# Substitutions in an antibody Fv directed at a RimJ/RimL acetyltransferase

An arginine, the last of three set close together on one helix, marks the site considered here. The target is a RimJ/RimL family N-acetyltransferase from Micrococcales, and the binder is an antibody Fv. All structures and effects on binding described below are computed, and none is measured.

Target sequence: MTVTLVRLDLAGPDREALVALLSENAWPFHVDPRPTRRQAEEAVDAGAWGDEDHAAYWIDDDAHGRVGVVRLEDLTDPTPLFDLRVAEPFRGRGLGAEILTSLTRLVFETMPAVDRLEGQTREDNLPMLRTFRRAGWVKEAHYRRGWPVEGGEPLASVAYAILRQDWEDGTVTPVPWED

Starting design: VH: DVQLQESGPSLVKPSQTLSLTCSVTGDSLTSFVWSWIRKFPGNRLEYMGYVINSEYPRYNPSLKSRISITRDTSKNQYYLDLNSVTTEDTATYYCANDDLDYWGQGTLVTVSA VL: DIVLTQSPATLSVTPGNSVSLSCRASQSVNGFLHWYQQKSHESPRLLIKYATTLESGIPSRFRGRGRGTRFRLSINSVETEDFGMYFCQQDEEEPLTFGGGTKLEIK

Binder residues carry the prefix H: for the heavy chain or L: for the light chain, while target residues have no prefix. Numbering is sequential along each chain. Each trial modifies the running best and is compared with it. At first this is the starting design, which has no reliably predicted position on the target.

Trial 1. H:D27F in CDR-H1 and H:D98Q in CDR-H3 replace two acidic side chains, one with an aromatic ring and the other with an amide. Neither aspartate has assignable contacts at this stage. The variant comes out behind in the prediction. It cannot be placed reliably either, so contacts offer no explanation, and both aspartates stay.

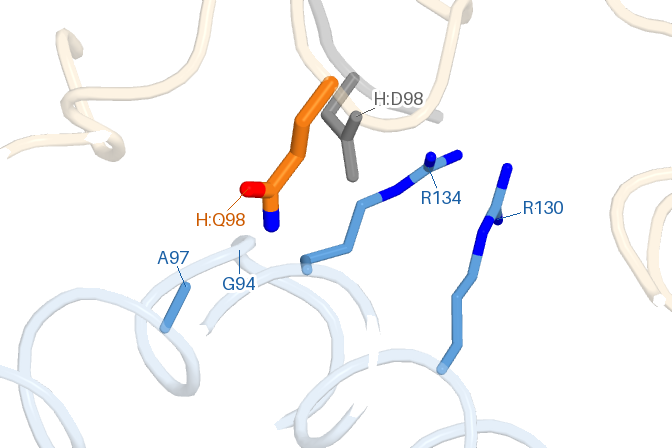
The H:D98Q substitution, with the old side chain in gray, the new one in orange, and target residues G94, A97, R130 and R134 in blue. Throughout, dashed lines are the polar contacts of just the one model drawn; the description keeps to bonds found in a majority of the models.

Trial 2. H:S28A removes a hydroxyl from CDR-H1, and L:F32K exchanges a ring in CDR-L1 for a flexible, positively charged chain. The original residues have no defined partners. Together the substitutions are predicted to impair binding. The position of the Fv remains uncertain, leaving the cause unknown, and the starting design stands.

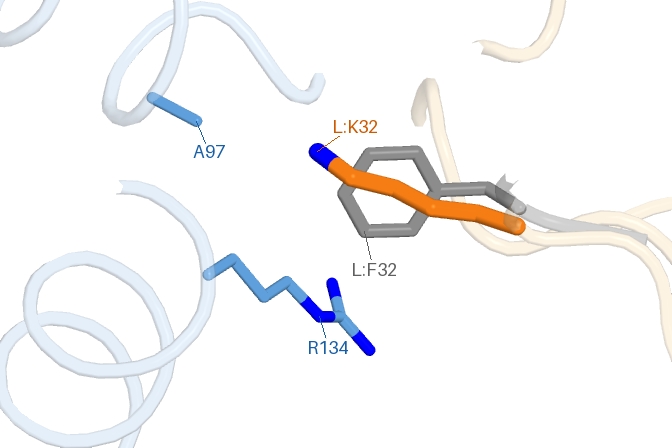
L:F32K near target residues A97 and R134, with the old binder superimposed on the new pose.

Trial 3. H:Y56I in CDR-H2 and L:Y50S in CDR-L2 replace two tyrosines, whose contacts are likewise undefined, with smaller residues. The pair is expected to hurt. No dependable interface emerges to show why, and both tyrosines are retained.

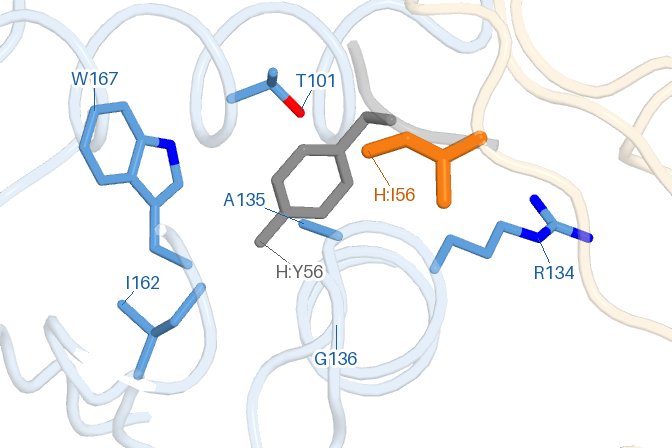
H:Y56I with target residues T101, R134, A135, G136, I162 and W167.

Trial 4. H:V33P and H:D99P put prolines into CDR-H1 and CDR-H3, in place of residues with no established contacts. The variant comes out far ahead in the prediction and becomes the running best. The Fv now takes up a well-defined position, with H:P33 against A97 and H:P99 against R130. Proline restricts the backbone, so the loops may be held in shapes that fit the site while the rings supply compact nonpolar surfaces. Because the substitutions come together, neither can be credited alone.

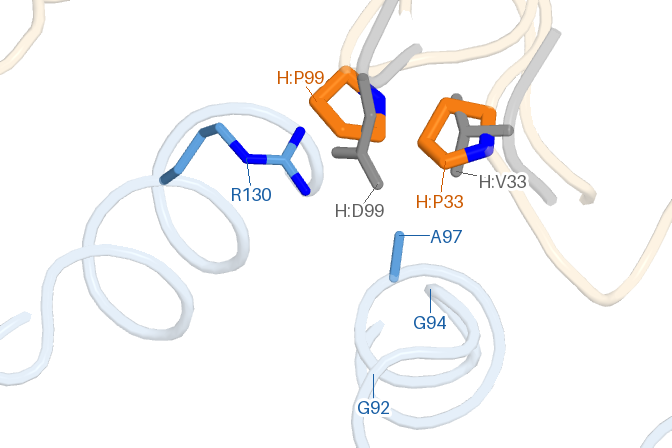
H:V33P and H:D99P with target residues G92, G94, A97 and R130.

Trial 5. H:Y56T is combined with L:F32E. In the running best, H:Y56 rests on W167, and L:F32 lies against L126, L129, R130 and R133. The pair is predicted to destabilize the complex severely and is discarded. The Fv no longer has a clear placement. A glutamate might seem suited to nearby arginines, but it probably cannot cover the leucines and the arginines' hydrocarbon stems as a ring does. Loss of the tyrosine may also contribute.

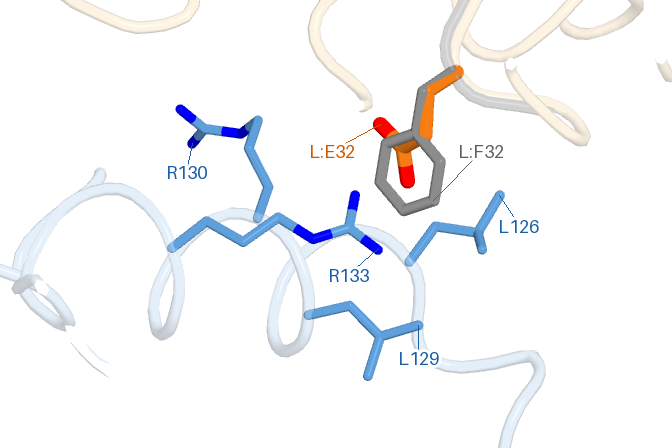
L:F32E among target residues L126, L129, R130 and R133, with the variant superimposed on the earlier design's pose.

Trial 6. H:N53I places a branched hydrocarbon in CDR-H2, where the asparagine forms a hydrogen bond with T101. The substitution is predicted to impair binding and is not kept. The isoleucine packs against E98, and neighboring H:S54 gains hydrogen bonds to E98 and R105. However, H:I52 leaves T101, and in the framework H:R71 loses its salt bridge to E98 and H:T73 its contact with T2. The asparagine's hydrogen bond seems to hold this region in an arrangement that is worth more than the new bonds.

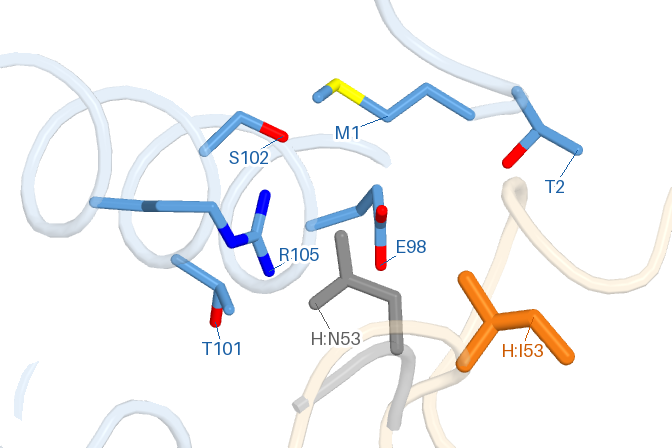
H:N53I with target residues M1, T2, E98, T101, S102 and R105.

Trial 7. L:F32Q replaces the ring that meets L126, L129, R130 and R133. Alongside it, L:D91E lengthens a CDR-L3 aspartate that touches R130 and forms a salt bridge with R134. This design comes out behind in the prediction, leaving the running best unchanged. L:E91 keeps the aspartate's contacts and adds a salt bridge to R130, but L:Q32 reaches only L126. The lost packing plausibly outweighs the added charge pair, although the two effects are not separated.

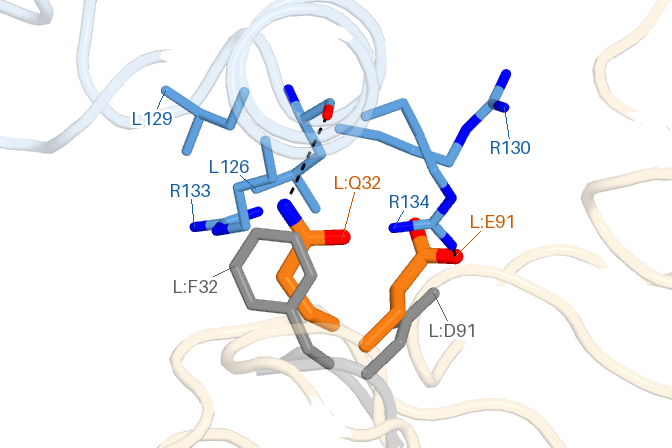
L:F32Q and L:D91E with target residues L126, L129, R130, R133 and R134.

Trial 8. L:L96Q swaps a CDR-L3 leucine, which sits against R134, for a polar residue of similar size. Predicted binding is essentially unchanged, and the leucine stays. The glutamine only grazes R134, which suggests that close packing at this position contributes little.

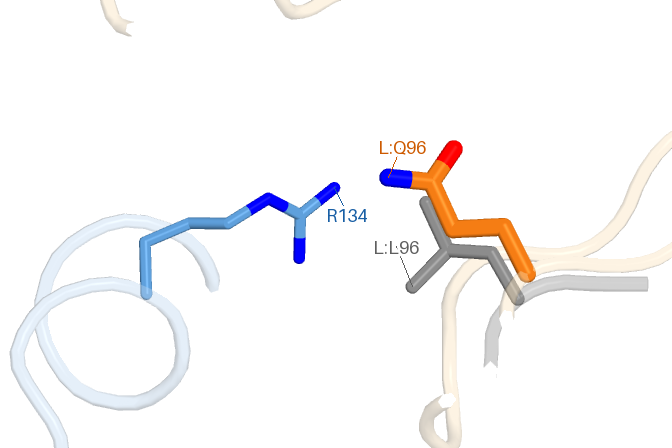
L:L96Q beside target residue R134.

Trial 9. H:T30S removes a methyl group from a CDR-H1 threonine that contacts T2 and E98 and is hydrogen-bonded to D61. The change is predicted to stabilize the complex and joins the running best. Serine preserves the bond to D61 and the contact with E98 but no longer touches T2. The hydroxyl appears to be the useful part of the side chain, and the loop may settle more easily without the methyl.

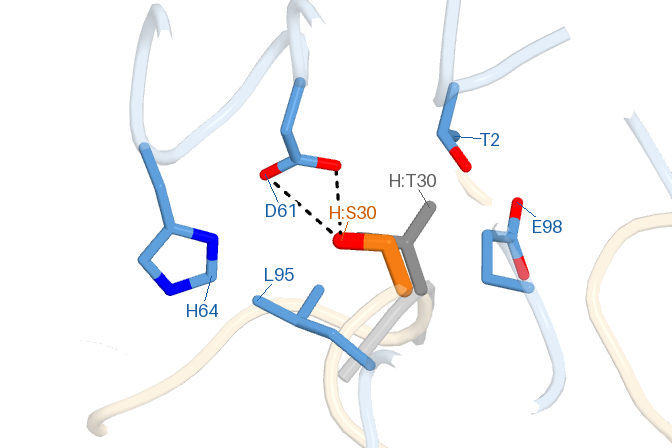
H:T30S with target residues T2, D61, H64, L95 and E98.

Trial 10. H:I52H brings a polar ring to a CDR-H2 position that packs against A97 and T101. L:F32I replaces the phenylalanine, here in contact with L126, L129 and R133. The combination is expected to hurt badly and is dropped. No reliable binding geometry remains. Histidine may fit poorly against the small alanine and threonine, and isoleucine, though nonpolar, lacks the broad face of phenylalanine. Either change could be responsible.

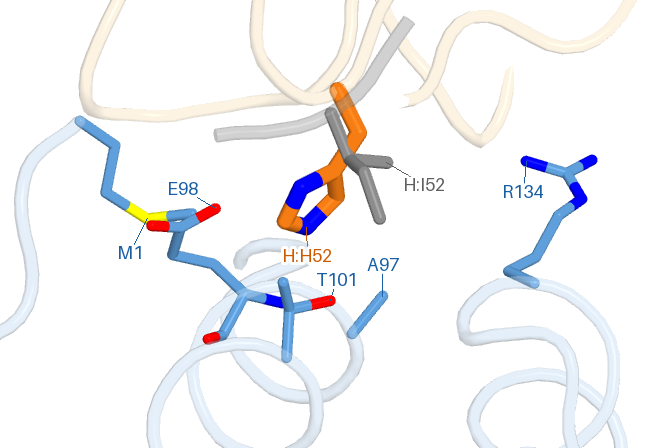
H:I52H with target residues M1, A97, E98, T101 and R134.

Trial 11. H:Y56V shortens a residue that has no persistent target contact in the current running best, while L:E92M removes the CDR-L3 carboxylate that pairs with R133. The variant comes out far behind in the prediction and is set aside. Its position on the target is uncertain. Loss of the salt bridge is the simplest explanation, but an effect of the β-branched valine on the shape of CDR-H2 cannot be excluded.

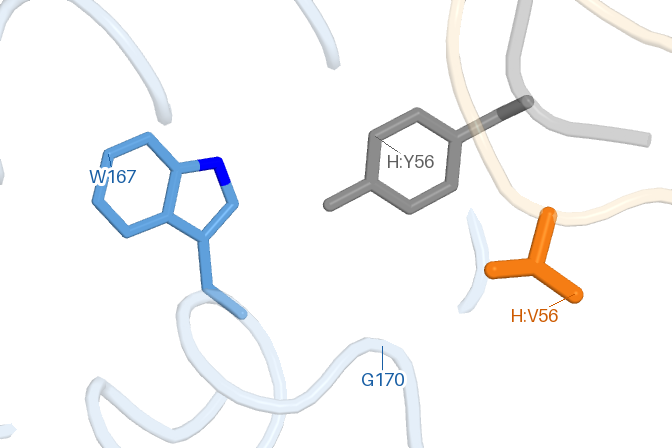
H:Y56V with target residues W167 and G170.

Trial 12. H:S28R adds a large cation to CDR-H1, where serine just brushes D61, A63 and H64. H:R58Q removes a cation from CDR-H2, where arginine lightly touches R133, R134, G136 and V172. The pair is predicted to impair binding greatly, so neither is carried forward. The Fv again lacks a definite placement. Such faint original contacts do not explain so large a loss, though crowding by H:R28 or a structural role for H:R58 might.

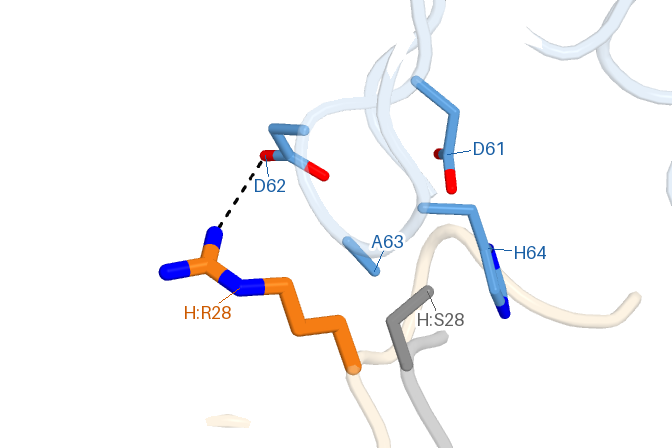
H:S28R with target residues D61, D62, A63 and H64.

Trial 13. H:Y56F removes the tyrosine's hydroxyl, and H:P57R replaces the adjacent proline with arginine. Neither old residue contacts the target consistently. The substitutions are predicted to improve binding, and both enter the running best. H:F56 packs against A135 and G136, whereas H:R57 finds no steady partner. Elsewhere, H:E55 gains contact with M1 and H:S30 loses contact with E98. The less polar ring may lie more readily on this surface, or removing the proline may free the loop to bring it there.

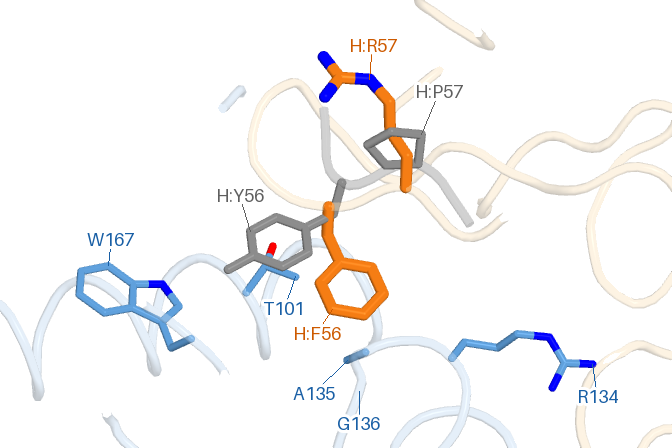
H:Y56F and H:P57R with target residues T101, R134, A135, G136 and W167.

Trial 14. H:S54E introduces a longer, acidic side chain at a CDR-H2 position with no lasting target contact. The variant comes out about level in the prediction, and serine is retained. The glutamate forms a hydrogen bond to the backbone of M1, while H:S31 gains packing against R93, and H:N53 against M1 and E98. These additions bring no clear benefit, perhaps because ordering a chain terminus and partly desolvating a carboxylate offset them.

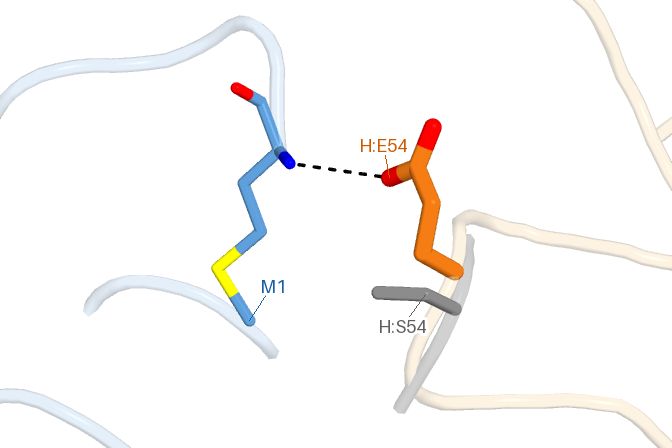
H:S54E beside target residue M1.

The best design overall is that of trial 13, which carries H:T30S, H:V33P, H:Y56F, H:P57R and H:D99P with an unchanged light chain. It comes out far ahead of the starting design in the prediction, and its interface is modelled with confidence.

Final design: VH: DVQLQESGPSLVKPSQTLSLTCSVTGDSLSSFPWSWIRKFPGNRLEYMGYVINSEFRRYNPSLKSRISITRDTSKNQYYLDLNSVTTEDTATYYCANDPLDYWGQGTLVTVSA VL: DIVLTQSPATLSVTPGNSVSLSCRASQSVNGFLHWYQQKSHESPRLLIKYATTLESGIPSRFRGRGRGTRFRLSINSVETEDFGMYFCQQDEEEPLTFGGGTKLEIK

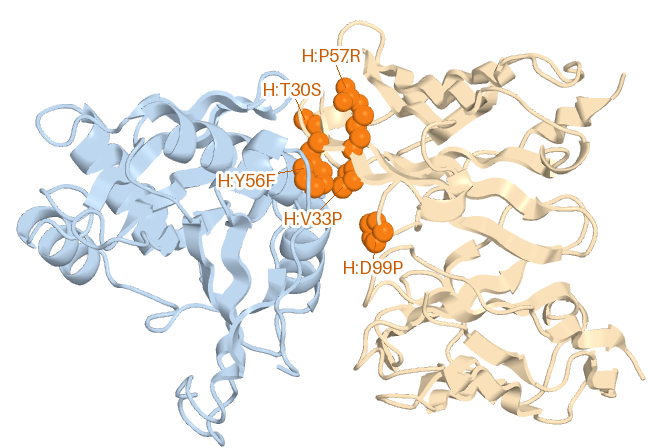
The whole final complex, with the target in pale blue, the binder in pale orange, and side chains that differ from the start as orange spheres.

Against this target, the predictions favor meeting the arginine-rich helix with both acids and aromatic rings. H:D98 pairs with R130 and R134, L:D91 with R134, and L:E92 with R133. L:F32 covers L126, L129, R130 and R133, L:Y50 lies against L126 and P127, and H:Y50 packs against R134 and bonds to its backbone. The prolines H:P33 and H:P99, facing A97 and R130, together give the largest predicted gain.

Across the rest of the site, the favored design uses short polar side chains for hydrogen bonds: H:S30 to D61, H:D27 and H:S31 to H64, and H:N53 to T101. Nonpolar H:I52 and H:F56, the latter introduced with H:R57, cover the surface formed by A97, T101, A135 and G136. H:E55 and H:R71 supply opposite charges for R105 and E98.

The predictions argue against replacing H:N53 with a hydrocarbon such as isoleucine. On the evidence of paired substitutions only, they also disfavor giving up the ring at L:F32 or H:F56, neutralizing L:E92, putting histidine at H:I52, and combining H:S28R with H:R58Q. Extra contacts do not by themselves improve predicted binding, especially when existing packing is lost in exchange.